# Editing a minibinder against a DUF6169 family protein

The target is a DUF6169 family protein from Dyadobacter.

Target sequence: MAEIYLYWIDPKTRIYHFHTIHGIEFKIIIVNDRSWFPYNPEFTDVFTFEVSAVPKSRFRDPKIQATITDIVSKRIIVNPEMIITYHCDDADGKARSRNRKFDAWHQLVSQEEIHKYNREVIYQDELFYSSLLIHRDNTRYKRAIEIYYSGDKDVTDKFDLD

Starting binder: MLSYALMALFFLISLRDFMKIFLKSSDHSVETLEELEEINNERHDAKSVDEALDALKRMQEIFREKLRGEPDYDRIERKFERAIKELEKQ

The two are predicted to dock like this:
Amino acid sequence: MAEIYLYWIDPKTRIYHFHTIHGIEFKIIIVNDRSWFPYNPEFTDVFTFEVSAVPKSRFRDPKIQATITDIVSKRIIVNPEMIITYHCDDADGKARSRNRKFDAWHQLVSQEEIHKYNREVIYQDELFYSSLLIHRDNTRYKRAIEIYYSGDKDVTDKFDLD
Amino acid sequence: MLSYALMALFFLISLRDFMKIFLKSSDHSVETLEELEEINNERHDAKSVDEALDALKRMQEIFREKLRGEPDYDRIERKFERAIKELEKQ
Repeated sequence: MAEIYLYWIDPKTRIYHFHTIHGIEFKIIIVNDRSWFPYNPEFTDVFTFEVSAVPKSRFRDPKIQATITDIVSKRIIVNPEMIITYHCDDADGKARSRNRKFDAWHQLVSQEEIHKYNREVIYQDELFYSSLLIHRDNTRYKRAIEIYYSGDKDVTDKFDLD
Repeated sequence: MLSYALMALFFLISLRDFMKIFLKSSDHSVETLEELEEINNERHDAKSVDEALDALKRMQEIFREKLRGEPDYDRIERKFERAIKELEKQ
């Protein structure tokens, strides 16, 4: 078990909070987002998350990654049917979006029980990164991975687009 | 061509922009984020282009009404306009 910071959740906002020894405030929110699973109503427990760190810092602090991983992975350990996705768009600029995608990707740590899958999607010469975290014992594991890698096909067929 | 539908439906408009707003400020109601979350799921489960378009417009209305004044407002509004335009081409 990696050493982590003490964190807590604000019940009013559902935001997770922790402070580092370098005076950085981290906030994490996890919300229901079924974007990768359109038209698959059996997948109700699909979530994504976002992280805020103020002030920004270049200090290497492995406890940060360990703490965020603990927050995210405990949601899946408590409920093995939960799936967590993460994706980055590039709407605000390639350099900043690329850096944020890599930072978020590195903060996701797979464990023996929790498997991580990654996708890259190219749209109009923009590269988008996505990750999916899933418990090895998820009862819909195989179907989830199948959907995750073929989701764009399902959306196109459903709407008769292109 | 397949990429247009995918980008319009879930990469142009995502809950992450709204999540960032709520992480920056305690002034916004968590109920607003919950409302956007619900409509976003309806958008992805829509049975037709018209239903998806209606959901997008409903999200845009909530955004315009309750999240006005945010620093990223214009950027997010342009994403809505682009997504709606892409669906209307159908």

The structures and outcomes described here are computational predictions, plausible but not measured in any experiment.

## The target's strands and the loop around Trp36

Round 1 makes p.Leu33Phe and p.Lys47Asp in the starting binder. Binder Leu33 grazes target Ile29 and Val31, while Lys47 has no stable partner. Taken together, the edits appear binding-neutral in the model and are not kept. The new Phe33 rests against target Val31, apparently adding too little to matter.

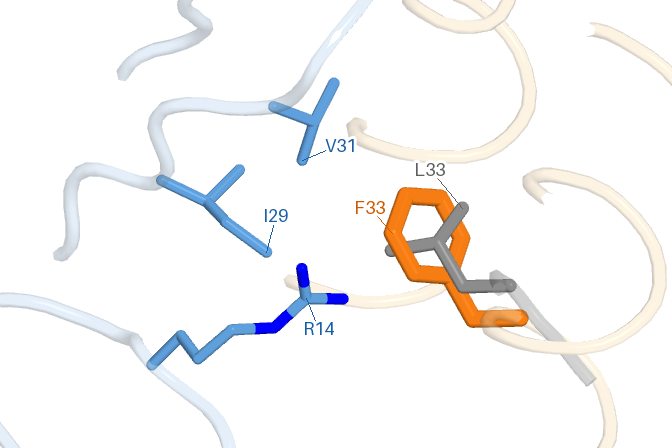
The p.Leu33Phe site, with the old side chain gray, the new one orange, and target Arg14, Ile29 and Val31 blue. In every panel, a dashed line is a polar contact in that particular model; only those that persist from model to model count as bonds in the text.

Round 2 combines p.Met19Tyr, p.Asn40Tyr and p.Lys79Trp. Met19, on binder helix 2, lies across target Ile29, Val31, Thr48, Phe49 and Glu50. Binder Asn40 skims target Asp33 and Ser35, and Lys79 forms a salt bridge with target Asp89. So edited, the binder is predicted to bind far less strongly, and the start remains the running best. No reliable pose emerges. Aromatic bulk or the loss of lysine's charge could be responsible.

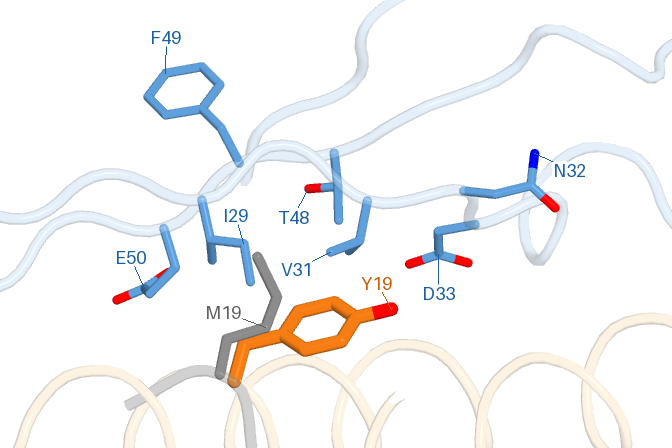
The p.Met19Tyr site, with target Ile29, Val31, Thr48 and Glu50.

Round 3 tries p.Met7His and p.Arg75Leu. Binder Met7 has no lasting contact, and Arg75 leans on target Asp92. Judged against the running best, the predicted hold is neither firmer nor looser, so both edits are dropped. His7 hydrogen-bonds to the backbone of target Ser35 and meets target Trp36 and Val155, while Leu75 touches target Ala91. Binder Leu15 leaves target Val31, perhaps offsetting these gains.

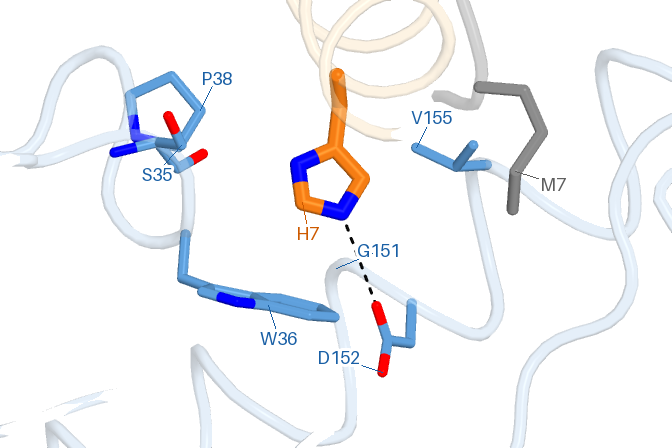
The p.Met7His site near target Ser35, Trp36 and Val155, with the old binder overlaid on the new pose.

Round 4 brings p.Met7Arg, p.Met19Glu and p.Glu37Asn. In the binder, Met7 is unengaged, Met19 covers the target's strands, and Glu37 hydrogen-bonds to the backbone of target Asn32. The predicted verdict is an equivalent binder, which is not adopted. In a shifted pose, Asn37 preserves that bond and Arg7 pairs with target Asp154. Glu19 touches target Val31 but sits beside the like-charged target Glu50, so attraction at one site may balance repulsion at another.

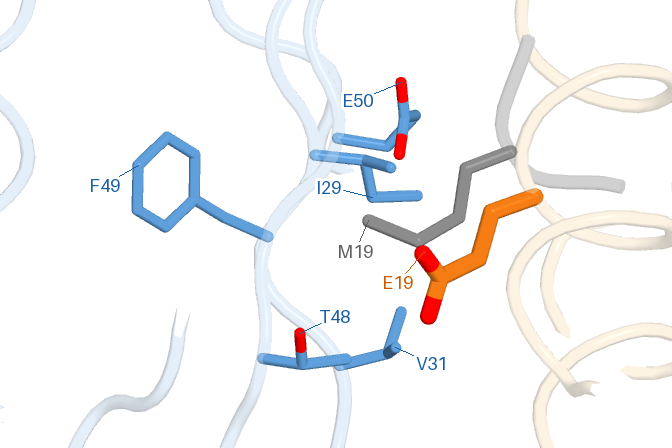
The p.Met19Glu site, with target Ile29, Val31 and Glu50.

Round 5 makes p.Val30Asn, p.Leu33Glu and p.Ala52Ile. On binder helix 3, Val30 brushes target Lys12, Thr13 and Arg14, and Leu33 brushes target Ile29 and Val31. Binder Ala52 has no regular partner. The computed consequence is that binding worsens greatly, and the edits are discarded. Without a dependable pose, one can only suspect that the polar replacements disturb hydrophobic packing, possibly within the binder itself.

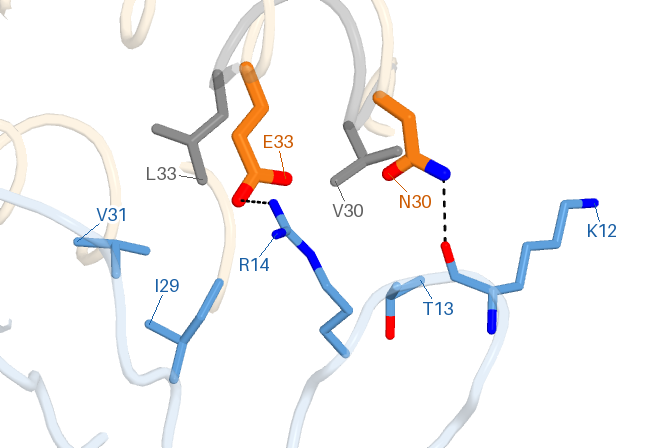
The p.Leu33Glu and p.Val30Asn sites, with target Thr13, Arg14, Ile29 and Val31.

Round 6 pairs p.Tyr4Phe, at a position without stable contacts, with p.Met19Thr, at the methionine spanning the target's strands. The predicted effect on binding is negative, and the running best stands. Phe4 only grazes target Asp154, and Thr19 retains just target Val31. Short, branched threonine probably lacks the reach of methionine or even glutamate, though this edit is not tested alone.

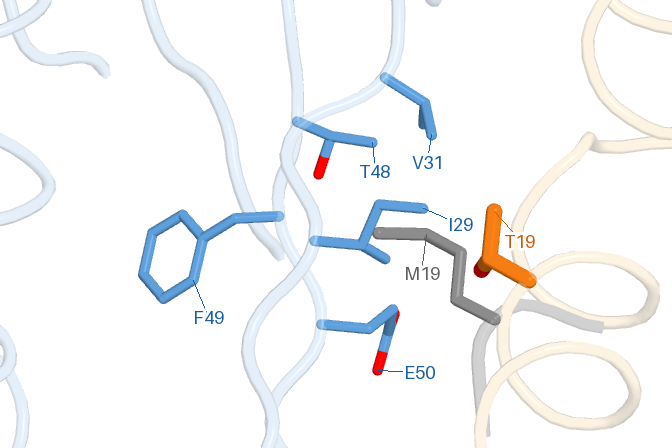
The p.Met19Thr site, with target Ile29, Val31 and Phe49.

Round 7 introduces p.Phe11Leu and p.Asn41Lys. Phe11, on binder helix 1, nestles among target Trp36, His87, Val121 and Phe128. Binder Asn41 hydrogen-bonds to target Asn32. As a pair, the edits appear neutral for predicted binding and are set aside. Leu11 keeps all those partners except His87, suggesting that a smaller hydrophobic group suffices. Lys41 touches target Asn32 without the hydrogen bond.

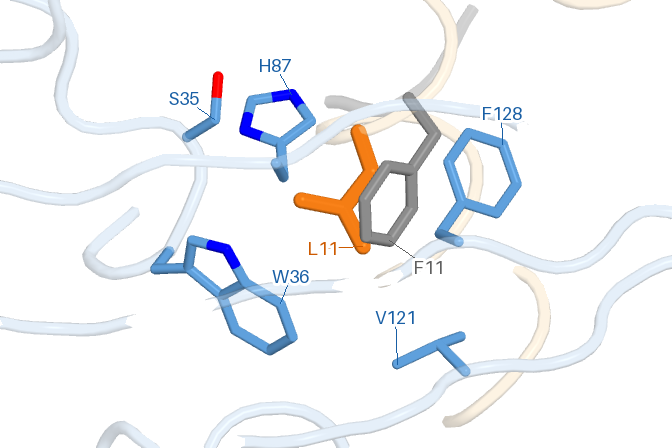
The p.Phe11Leu site, with target Trp36, His87, Val121 and Phe128.

Round 8 applies p.Ala5Asn, p.Phe10Tyr and p.Asn41Asp. Binder Ala5 skims target Val155, Phe10 lies against target Ser35 and Trp36, and Asn41 bonds to target Asn32. With these edits, the binder is expected to bind about as strongly, and none is retained. The pose moves, leaving Tyr10 disengaged and Asn5 just reaching target Val121. A salt bridge from Asp41 to target Arg34 may compensate.

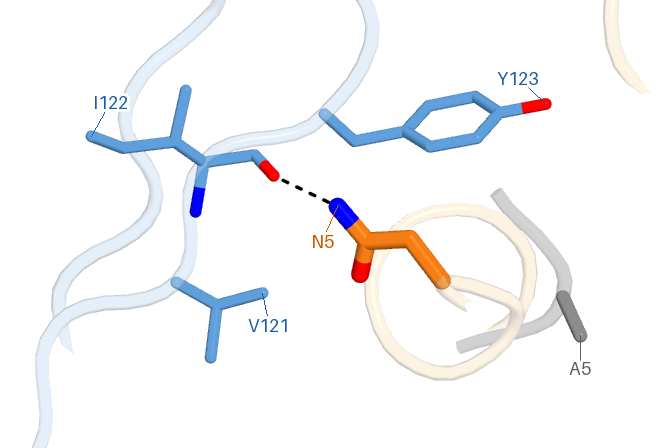
The p.Ala5Asn site near target Val121, Ile122 and Tyr123, with the old binder overlaid on the new pose.

## Around target Glu50, Asp33 and Ser35

Round 9 makes p.Arg16Lys, p.Glu37Asp and p.Asn40Asp. Arg16, on binder helix 2, forms a salt bridge with target Glu50 and hydrogen-bonds to target Tyr86 and the His87 backbone. Binder Glu37 bonds to target Asn32, and Asn40 grazes target Asp33 and Ser35. Against the running best, the modelled hold is looser, so the edits are dropped. In a shifted pose, Lys16 keeps the salt bridge but neither hydrogen bond, Asp37 scarcely reaches target Asn32, and Asp40 is unengaged. Losing arginine's spread of hydrogen-bond donors and glutamate's length may both hurt.

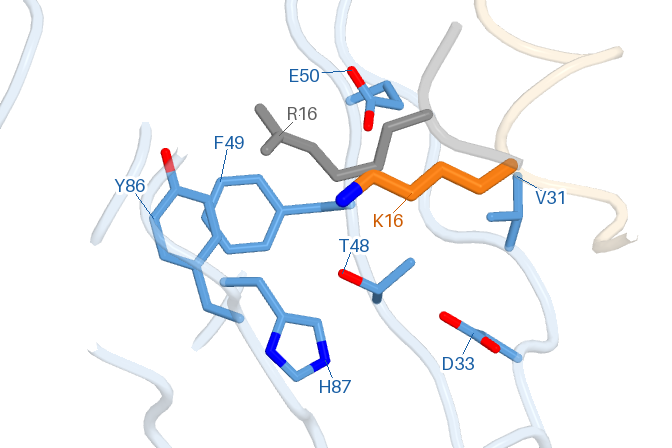
The p.Arg16Lys site, with target Glu50, Tyr86 and His87.

Round 10 tries p.Leu2Ala and p.His44Asn. Binder Leu2 has no stable partner, while His44, on helix 3, touches and hydrogen-bonds to target Ser35. The predicted verdict is an improved binder, which becomes the running best. Asn44 still touches target Ser35, and binder Asn40 gains hydrogen bonds to target Asp33 and Ser35. The smaller side chain may let the helix settle against this loop, although neither edit is isolated.

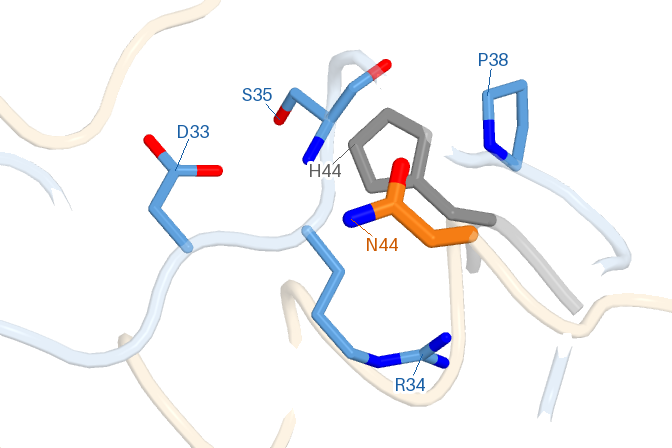
The p.His44Asn site, with target Asp33, Arg34, Ser35 and Pro38.

Round 11 combines p.Phe11Leu and p.Leu15Met. Binder Phe11 now contacts target Trp36, Val121 and Phe128, and Leu15 contacts target Asp33. The computed consequence is that binding improves, and both edits carry forward. Leu11 keeps target Trp36, while Met15 spans target Val31 and Asp33 and hydrogen-bonds to the latter through its own backbone. Binder Asn41 also gains a bond to target Arg34. Methionine's flexible reach is a plausible cause, since p.Phe11Leu earlier belonged to a neutral pair, but the edits may cooperate.

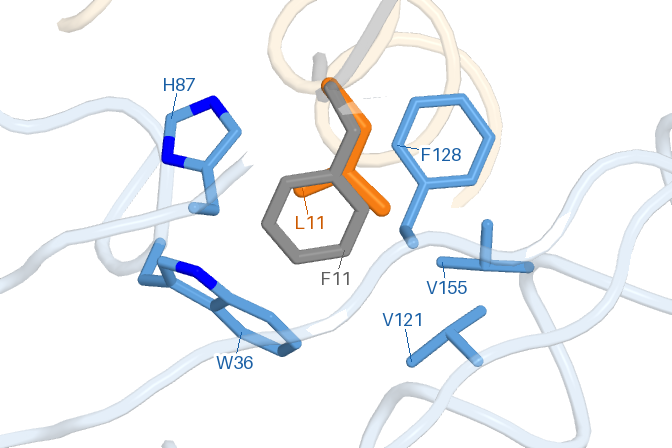
The p.Phe11Leu site, with target Trp36, Val121, Phe128 and Val155.

Round 12 brings p.Lys20Arg and p.Leu33Glu. Binder Lys20 rests on target Glu50, and Leu33 lightly touches target Ile29 and Val31. The modelled effect on binding is negative, and neither edit stays. Arg20 gains a salt bridge with target Glu50 but approaches the positive target Arg98. Glu33 puts a charge beside the same two hydrophobic residues. Either could be costly, though p.Leu33Glu also appears in the loss in round 5.

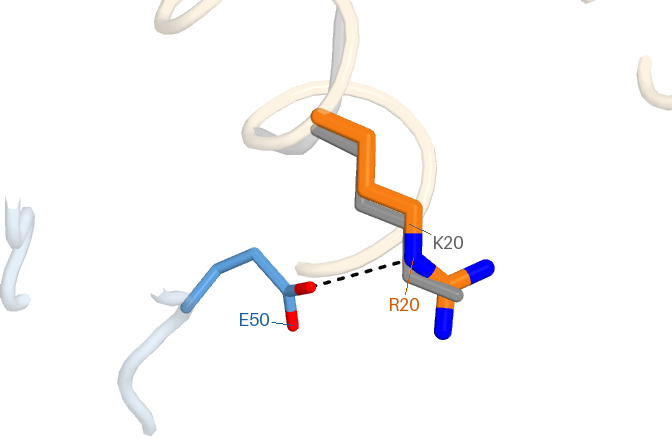
The p.Lys20Arg site, with target Glu50.

## The flanks near target Arg14, Lys27 and Tyr123

Round 13 applies p.Tyr4Glu, p.His28Phe and p.Glu34Asp. Binder Tyr4 and His28 lack lasting target contacts, and Glu34 forms a salt bridge with target Arg14. Taken together, the edits appear to favor binding in the model and join the running best. Asp34 keeps the bridge, while Glu4 and Phe28 remain unengaged. The contacts do not explain the gain.

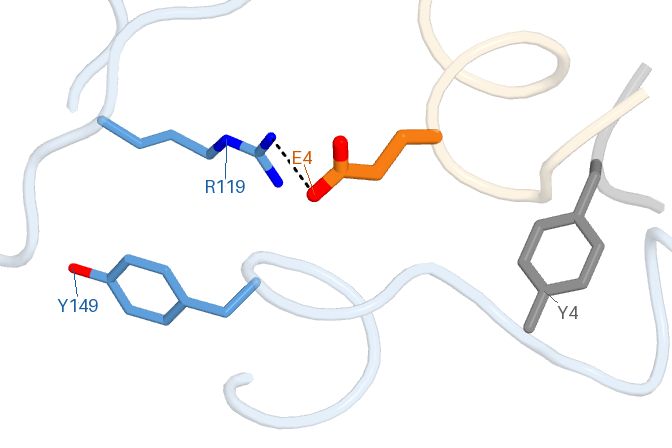
The p.Tyr4Glu site and target Arg119 and Tyr149, with the old binder overlaid on the new pose.

Round 14 makes p.Ala8Ile, p.Leu23His and p.Val49Ser. Binder Ala8 meets target Tyr123, and Val49 meets target Phe159. Leu23, on binder helix 2, sits among target Ile15, Lys27, Ile29, Glu50, Val51 and Ser52. Edited this way, the binder is predicted to bind less strongly, so the running best stands. Ile8 adds target Val121, and Ser49 keeps its partner. His23 bonds to the backbone of target Glu50 but loses target Ile15, Val51 and a backbone hydrogen bond to target Lys27. A polar ring probably suits this partly hydrophobic patch less well, though the other edits may contribute.

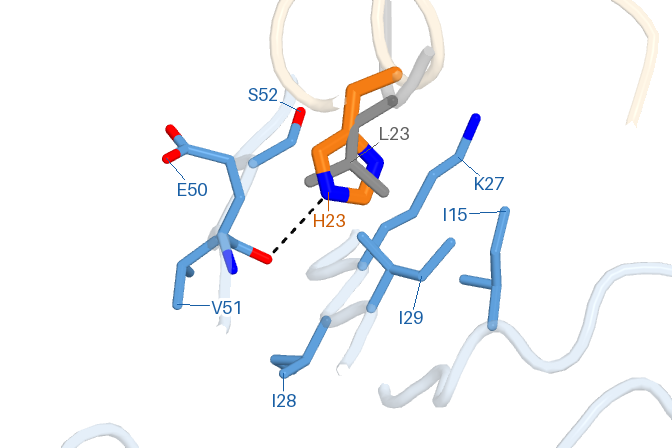
The p.Leu23His site, with target Ile15, Lys27, Ile29 and Glu50.

Round 15 tries p.Ala2Leu and p.Ala5Met. Binder Ala2 has no regular partner, and Ala5 skims target Tyr123. Beside the running best, the predicted hold is neither firmer nor looser, and the edits are left out. Leu2 reaches target Leu161 and Met5 settles on target Tyr123. Binder Glu37 loses its bond to target Asn32, perhaps cancelling the extra packing.

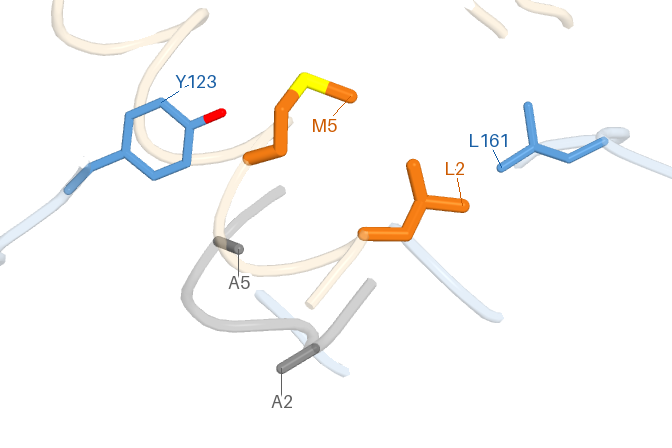
The p.Ala5Met and p.Ala2Leu sites, with target Tyr123 and Leu161.

## The interface as a whole

The overall best is the round 13 design, predicted to bind far better than the start. It carries p.Leu2Ala, p.Tyr4Glu, p.Phe11Leu, p.Leu15Met, p.His28Phe, p.Glu34Asp and p.His44Asn.

Final binder: MASEALMALFLLISMRDFMKIFLKSSDFSVETLDELEEINNERNDAKSVDEALDALKRMQEIFREKLRGEPDYDRIERKFERAIKELEKQ

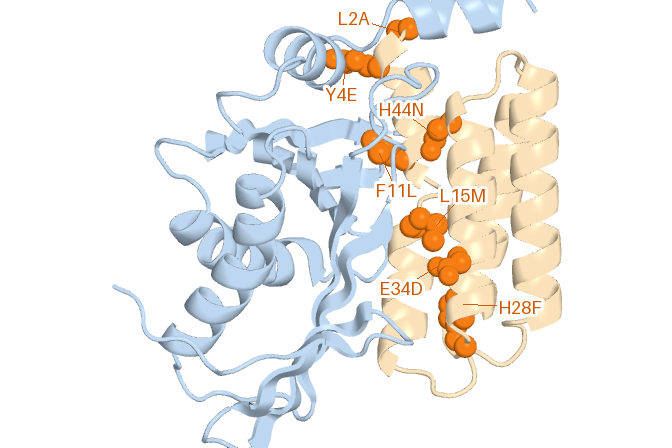
The final complex, with the target pale blue, the binder pale orange and side chains changed from the start as orange spheres.

The predictions favor a binder whose helix 2 lays long aliphatic side chains, Met15, Met19 and Leu23, over the strands bearing target Ile29 and Val31, while Arg16 links target Glu50 to the His87 backbone. Binder helix 1 adds hydrophobic contact with target Trp36 and Pro38 through Met7, Phe10 and Leu11.

On binder helix 3, they favor compact polar residues, Asn40, Asn41 and Asn44, along the target loop from Asp33 to Tyr39, with Glu37 reaching target Asn32. Complementary charges complete the interface: binder Asp34, Asp45, Lys79 and Arg82 pair with target Arg14, Arg34, Asp89 and Glu126, respectively.

The predictions argue against tyrosine or threonine at binder position 19, lysine at 16, histidine at 23 and glutamate at 33, although each warning rests on combined edits. Extra bulk at binder positions 2 and 5 adds contacts without a predicted benefit.